# A nanobody against a mayfly peptidase A1 domain-containing protein

The starting design is a nanobody (VHH) modelled against a peptidase A1 domain-containing protein from *Cloeon dipterum*.

Target sequence, possibly a single domain: MSHKFWPFWHSHKEMDRSRSTQDLVRCSPNNHNAPYVGGMFNKSSCYVHPGYVHRNIGTTSFGTGYFVQENNQPVYEHREYYFLVGGDVSFRPFMQVAENLRFKVGCTKQNRPIYIGTMAINGQELSGPVVDGTCFVNYNGAVYFDKYNYKILALNEG

Starting binder: QVQLQESGGGLVQPGGSLRLSCAASGRGGSVYDMGWFRQAPGKGREFVASINTEVDNDDYTDSVKGRFTISRDNAKNTMYLQMNNLKPEDTATYYCARRQPGVLSDSESYFDHWGQGTQVTVSS

Modelled complex:
């Protein structure tokens, strides 16, 4: 009947204009103004730097993506980023999610898995990488972190 | 409230080394997120290095990378800045400071408690 499946990354540049944004994964599922989960992908590294992207107010275009790269460095990208699409997934408190249900975007150079999490900052949920049990988010060029009270993107159960 | 006291400054020749210390004391819980800033006469205060032992993070301004090392001794509640291969442009008053919890920005505005400073002079 139904098969559980992971989301995939779709290039911002190659997004099909006829494709509904309803398939894009949002940082908060019930808030149509919530930013979208984004990724900055470096093909030579074979892993993704998670972050988020806002839709520009009053338009169909998207703005600057905010990401956290290695060594907790904030990065932004104006055009060269990806959206997370589809999947039978949701953000849930990380303490409630077994590791095998967490959406893995890659590994660090030390082979530590990288996941996607959200933190509430100034009343909005924002996404970023989760590494070694810590969620990091780039908010306006400052990297915030939380070890205890973040949500992690995970495969839905039944 | 936390109180910060720097020590270890002095006069040193170019190419020399110094180790600055910042002892933290007082009420306010554990202090594990700290930084060093410096201010040369007539200039603004600039970021030098920071450390957060909660997430094993450290950072350095470009002009000191490879020469300076920040560290912390948890038993003594003391932060250190080992400064090697010192140059005349490193001459400044050095301040230690505590960063507010939950953020890794090196902007001065995120540091809420400051020491009185210790002078480092690099001159032949």
């Amino acid at each position: 009947m139904s098969h559980k499946f992971w989301p995939f990354w779709h290039s911002h540049k190659e997004m099909d204009r006829s494709r509904s944004t309803q398939d894009l994964v949002r940082c908060s599922p019930n808030n149509h103004n919530a930013p979208y989960v984004g990724g900055m992908f470096n093909k030579s590294s074979c892993y993704v730097h998670p972050g988020y992207v806002h839709r520009n107010i009053g338009t169909t275009s998207f703005g600057t993506g905010y990401f956290v790269q290695e060594n907790n460095q904030p990065v932004y990208e104006h055009r060269e980023y990806y959206f997370l699409v589809g999947g039978d997934v949701s953000f849930r408190p990380f303490m409630q999610v077994a590791e095998n249900l967490r959406f893995k975007v890659g590994c660090t150079k030390q082979n530590r898995p990288i996941y996607i999490g959200t933190m509430a900052i100034n009343g909005q949920e924002l996404s970023g990488p989760v590494v070694d049990g810590t969620c990091f988010v780039n908010y306006n060029g400052a990297v915030y972190f939380d070890k205890y009270n973040y949500k992690i993107l995970a495969l839905n159960e039944g | 409230q936390v109180q910060l006291q720097e020590s270890g400054g002095g006069l040193v020749q170019p190419g020399g080394s110094l180790r600055l210390s910042c002892a933290a004391s007082g009420r306010g819980g554990s202090v594990y997120d700290m930084g060093w800033f410096r201010q040369a006469p007539g200039k603004g205060r600039e970021f030098v290095a920071s450390i957060n032992t909660e997430v094993d993070n450290d950072d350095y301004t470009d002009s000191v990378k490879g020469r300076f090392t920040i560290s912390r001794d948890n038993a003594k509640n003391t932060m250190y800045l080992q400064m090697n291969n010192l140059k005349p442009e490193d001459t400044a008053t050095y301040y230690c400071a505590r960063r507010q919890p939950g953020v890794l920005s090196d902007s001065e505005s995120y540091f809420d408690h400051w020491g009185q400073g210790t002078q480092v002079t690099v001159s032949s």

Numbering runs sequentially along each chain, without an antibody scheme. All structures and binding outcomes here are computed predictions, not measurements.

The binder's CDR3 loop lies along a target strand, with G102 and L104 making backbone hydrogen bonds to target F145 and V143. Binder L104 also packs against target N72, F136, V143 and F145, while V103 meets Y144, and S105 and Y110 meet A142. From CDR2, binder V55 touches target F145, N57 hydrogen-bonds to N72, and E54 rests against K147 with a hydrogen bond involving backbone.

Each design makes replacements in the parent sequence, the best binder so far.

## Design 1: V55→N + N57→K + V103→P

Binder V55, N57 and V103 contact target F145, N72 and Y144, respectively. The model suggests that these replacements leave affinity far lower than before.

No reliable pose emerges. Proline may distort the stretch that pairs with the target strand, but the two CDR2 changes could also be responsible.

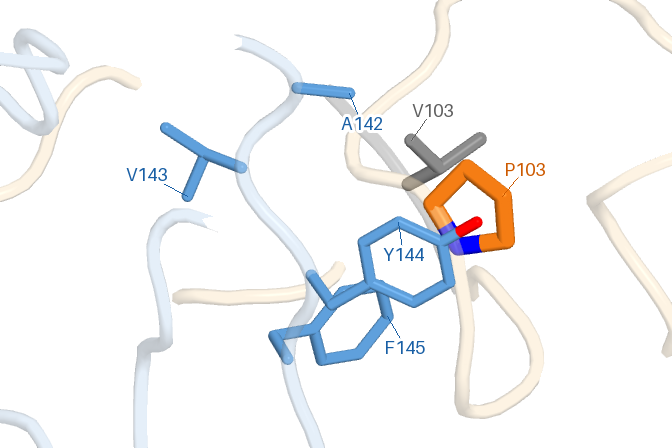
V103→P beside target Y144 and F145, with the old side chain gray, the new one orange and target residues blue. Here and below, any dashes link polar atoms that lie close in one sampled model; the description keeps to bonds found in a majority of the models.

## Design 2: L104→Q

Binder L104 sits among target N72, F136, V143 and F145. If glutamine is introduced here, binding is predicted to weaken greatly.

The binder has no dependable placement. Glutamine can make the same backbone bonds, so the likely problem is a polar amide in a largely hydrophobic site.

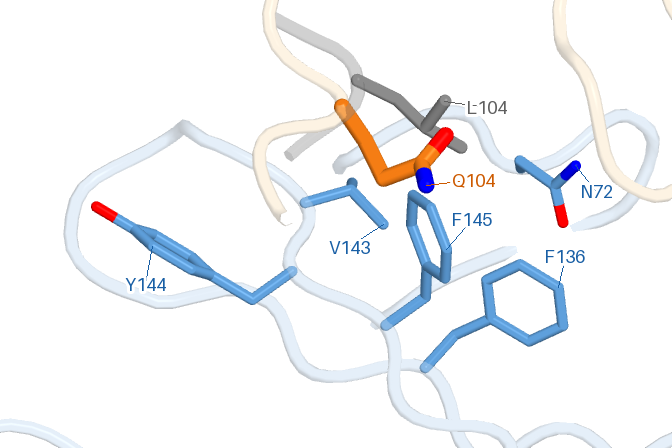
L104→Q, laid onto the parent's pose, near target F136, V143 and F145.

## Design 3: N57→D

Binder N57 hydrogen-bonds to N72 in a target loop. In the prediction, this replacement makes little difference to binding.

D57 keeps a hydrogen bond to N72, plausibly because aspartate matches asparagine in size and can also accept one. The parent sequence stays.

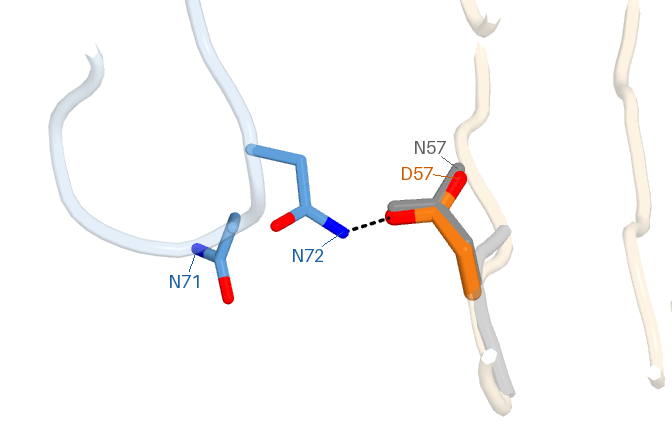
N57→D beside target N71 and N72.

## Design 4: E54→V + D58→F + G102→A

Binder E54 contacts target K147, G102 pairs with the backbone of F145, and D58 has no stable contact. The model suggests that this combination hinders recognition of the target.

The pose becomes uncertain. Alanine's methyl group may crowd the strand pairing, or valine may suit K147 less well than glutamate, but the effects cannot be separated.

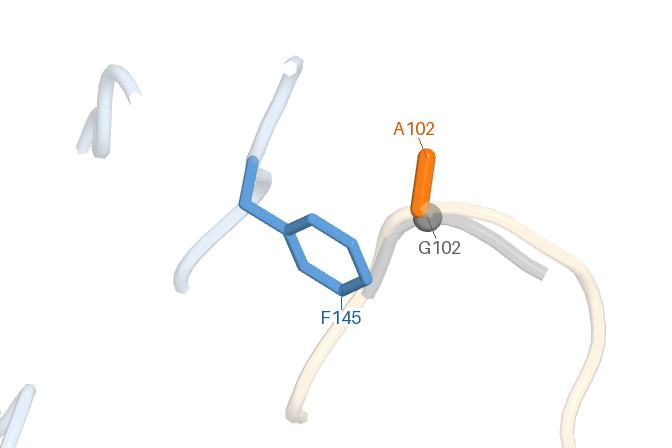
G102→A beside target F145.

## Design 5: V55→L + V103→Y + Y110→F

Binder V55, V103 and Y110 lie against target F145, Y144 and A142, respectively. The computed verdict is a large loss of binding.

No convincing complex forms. All three side chains remain capable of hydrophobic packing, so the extra bulk at 55 or 103, or the missing hydroxyl at 110, may matter.

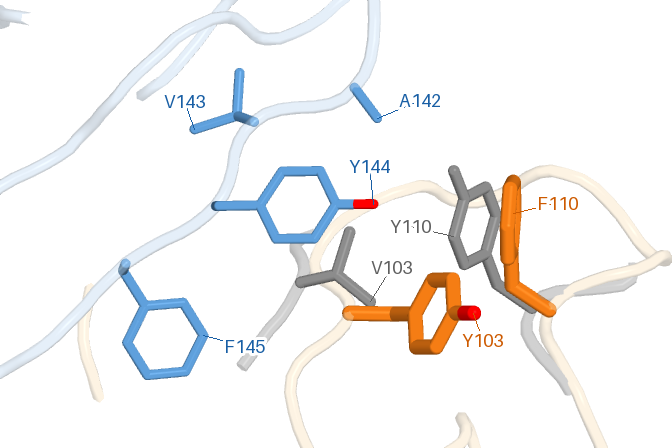
V103→Y + Y110→F, laid onto the parent's pose, near target A142 and Y144.

## Design 6: D58→T + L104→G + Y110→W

Binder D58 makes no lasting contact, L104 occupies the hydrophobic site, and Y110 touches target A142. Modelled affinity falls far below the parent's.

The model cannot place the binder securely. Glycine removes all of leucine's side-chain packing, a plausible cause, though the other replacements may contribute.

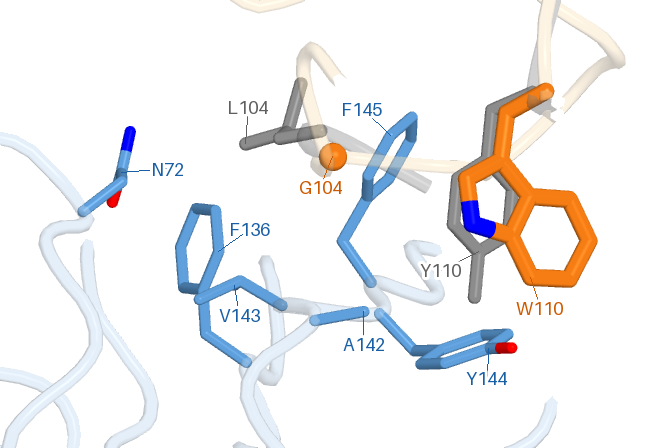
L104→G + Y110→W, laid onto the parent's pose, near target F136, A142 and F145.

## Design 7: V103→L

Binder V103 packs against target Y144, between the two residues that make CDR3's backbone bonds to the target. With leucine here, binding is expected to weaken sharply.

One added carbon leaves no trustworthy pose. Valine is compact and branches at its β-carbon, which favors an extended backbone. A need for that shape would also fit the proline and tyrosine results.

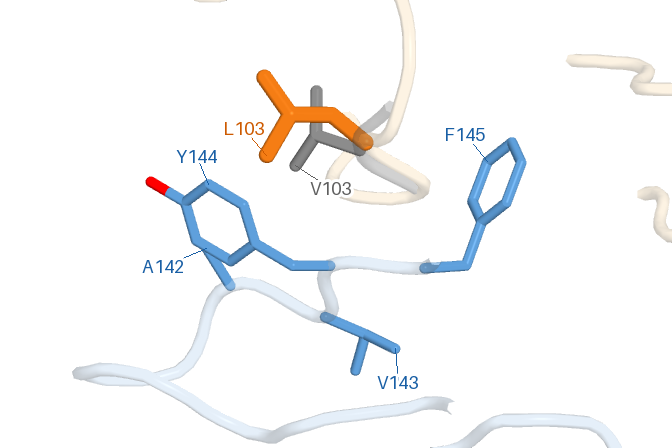
V103→L beside target V143, Y144 and F145.

## Design 8: G102→Y + V103→L + L104→I

These three binder residues run along target V143, Y144 and F145. Replacing them together is a major loss for predicted binding.

The binding position is unresolved. V103→L is damaging by itself, so this design says little about tyrosine at 102 or isoleucine at 104.

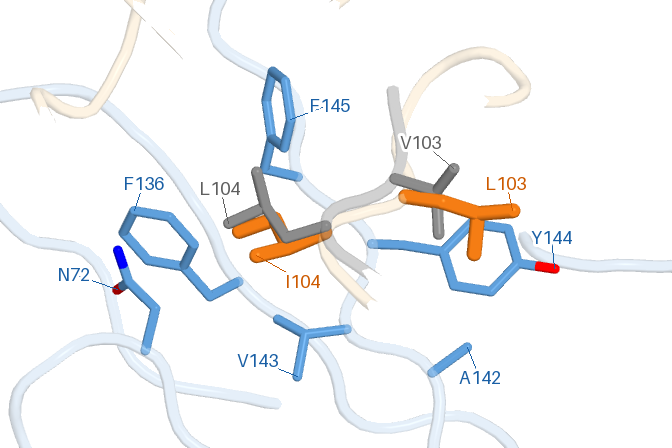
V103→L + L104→I near target F136, V143, Y144 and F145.

## Design 9: E54→L + V103→F + Y110→H

Binder E54, V103 and Y110 touch target K147, Y144 and A142, respectively. The model suggests that these replacements severely hinder recognition.

No pose is well supported. Phenylalanine fits the pattern of larger residues faring poorly at 103, although losing the charge beside K147 or changing the ring at 110 could also count.

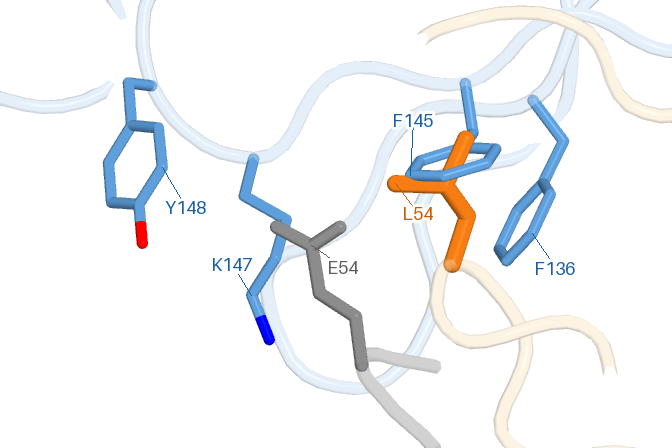
E54→L, laid onto the parent's pose, near target F145 and K147.

## Design 10: G29→A + D33→N + D112→T

Binder G29 and D33 in CDR1 and D112 in CDR3 have no steady contact with the target. The computed verdict is a gain in binding, and this design becomes the parent sequence.

The new residues also make no stable contact, but binder N52 now packs against target F145. Removing two negative charges and a flexible glycine may shift the loops, though no single replacement can be credited.

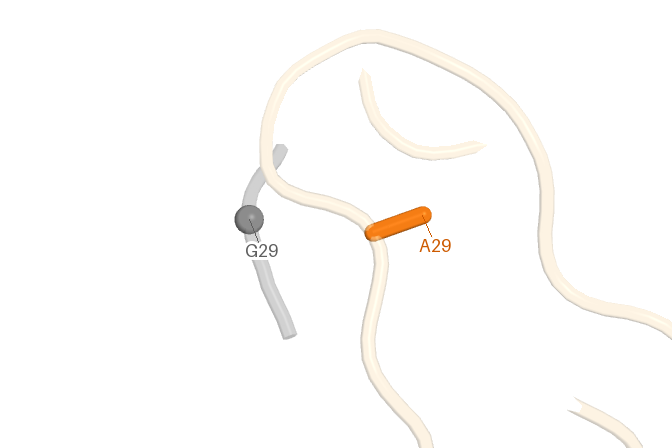
G29→A, with no target residue close enough to draw.

## Design 11: E54→Y + L104→F + Y110→M

In the new parent, binder E54 contacts target F145 and K147, L104 keeps its site, and Y110 touches A142 and hydrogen-bonds to Y144. The model puts affinity much lower after these replacements.

No credible pose remains. Methionine cannot reproduce tyrosine's hydroxyl, and the new rings at 54 and 104 may crowd target F145.

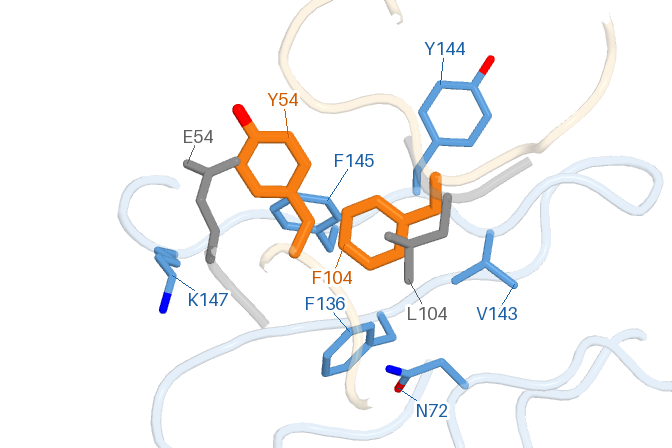
E54→Y + L104→F, laid onto the parent's pose, near target F136, F145 and K147.

## Design 12: E54→Q + V55→N + Y110→T

Binder E54 meets target F145 and K147, V55 lies against F136 and F145, and Y110 contacts A142 and Y144. If all three are replaced, binding is predicted to weaken markedly.

The model finds no settled arrangement. As in design 1, asparagine at 55 may suit its aromatic surroundings poorly, but it is never tested alone.

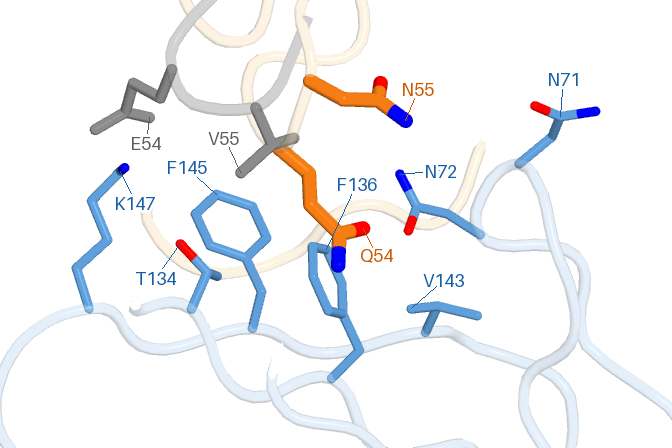
E54→Q + V55→N, laid onto the parent's pose, near target F136, F145 and K147.

## Design 13: G102→Y + V103→F + Y110→R

Binder G102 pairs with target F145, while V103 and Y110 both contact Y144. This set amounts to a large predicted loss of binding.

The placement is unreliable. Adjacent rings at 102 and 103 may obstruct the close approach that backbone pairing needs, and arginine's share is unknown.

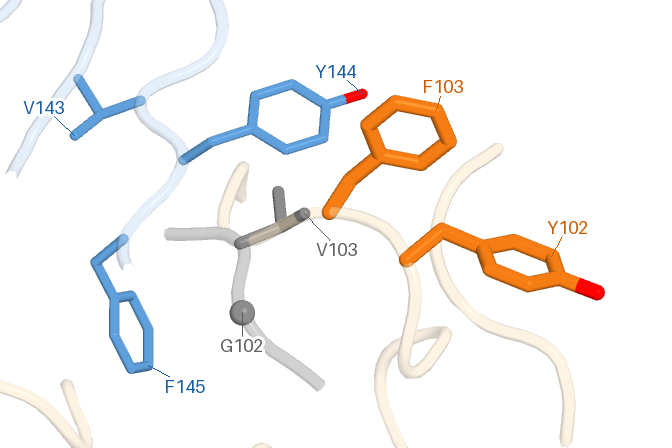
G102→Y + V103→F, laid onto the parent's pose, near target Y144 and F145.

## Design 14: P101→R

Binder P101 immediately precedes the pairing stretch of CDR3 and has no persistent target contact. The model suggests that arginine enhances recognition, and the replacement is carried forward.

R101 makes no steady contact either, so contacts do not explain the gain. Removing proline's constraint may let the neighboring backbone settle against the target strand.

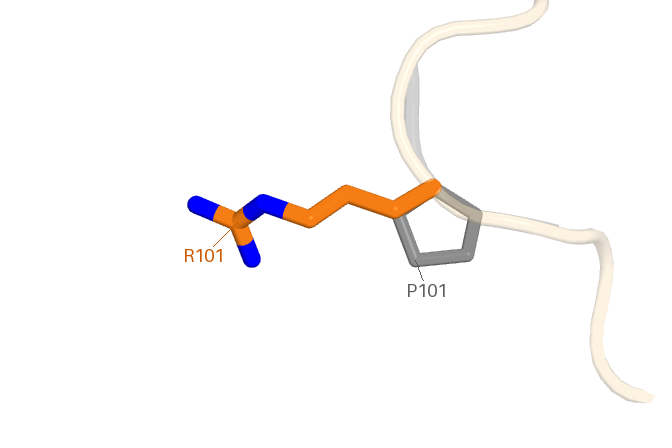
P101→R, with no target residue near enough to show.

## Design 15: V31→I + Y32→D + D106→R

Binder V31 and Y32 in CDR1 and D106 in CDR3 lack stable target contacts. The computed verdict is a large gain in binding, and all three replacements are kept.

The new residues likewise hold no contact, but binder N57 regains its hydrogen bond to target N72, and Y110 adds packing against Y144. An indirect effect on loop shape is plausible, with the individual contributions unknown.

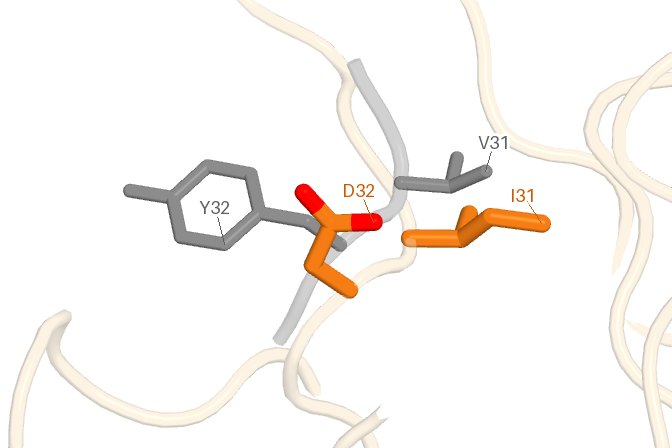
V31→I + Y32→D, with no target residue within drawing range.

## The resulting binder

Design 15 is the best overall, with a confidently modelled interface and predicted binding far better than at the start. It carries G29→A + V31→I + Y32→D + D33→N + P101→R + D106→R + D112→T.

Final sequence: QVQLQESGGGLVQPGGSLRLSCAASGRGASIDNMGWFRQAPGKGREFVASINTEVDNDDYTDSVKGRFTISRDNAKNTMYLQMNNLKPEDTATYYCARRQRGVLSRSESYFTHWGQGTQVTVSS

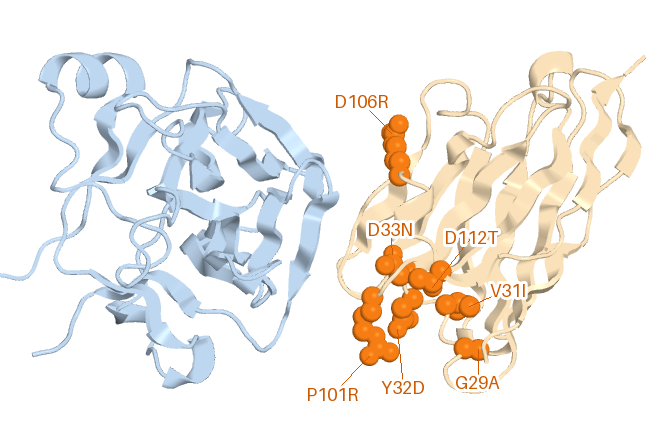
The whole final complex, with the target pale blue, the binder pale orange and side chains that differ from the start as orange spheres.

## What this target wants

The predictions favor a CDR3 that pairs its backbone with target V143 and F145. The clearest side-chain preferences are compact valine at binder 103, against target Y144, and hydrophobic leucine at 104, against V143 and F145. Even V103→L or L104→Q alone is strongly disfavored.

Combined replacements give weaker support for keeping binder G102 small, V55 hydrophobic against target F136 and F145, E54 beside K147, and Y110 for packing and hydrogen bonding at A142 and Y144. Binder 57 accommodates either asparagine or aspartate as a short polar partner for target N72.

The predictions thus favor avoiding added bulk at binder 102–104 and polar side chains against the target's phenylalanines. Every predicted gain comes from CDR1 and CDR3 positions without steady target contacts, which makes them the most promising places to vary.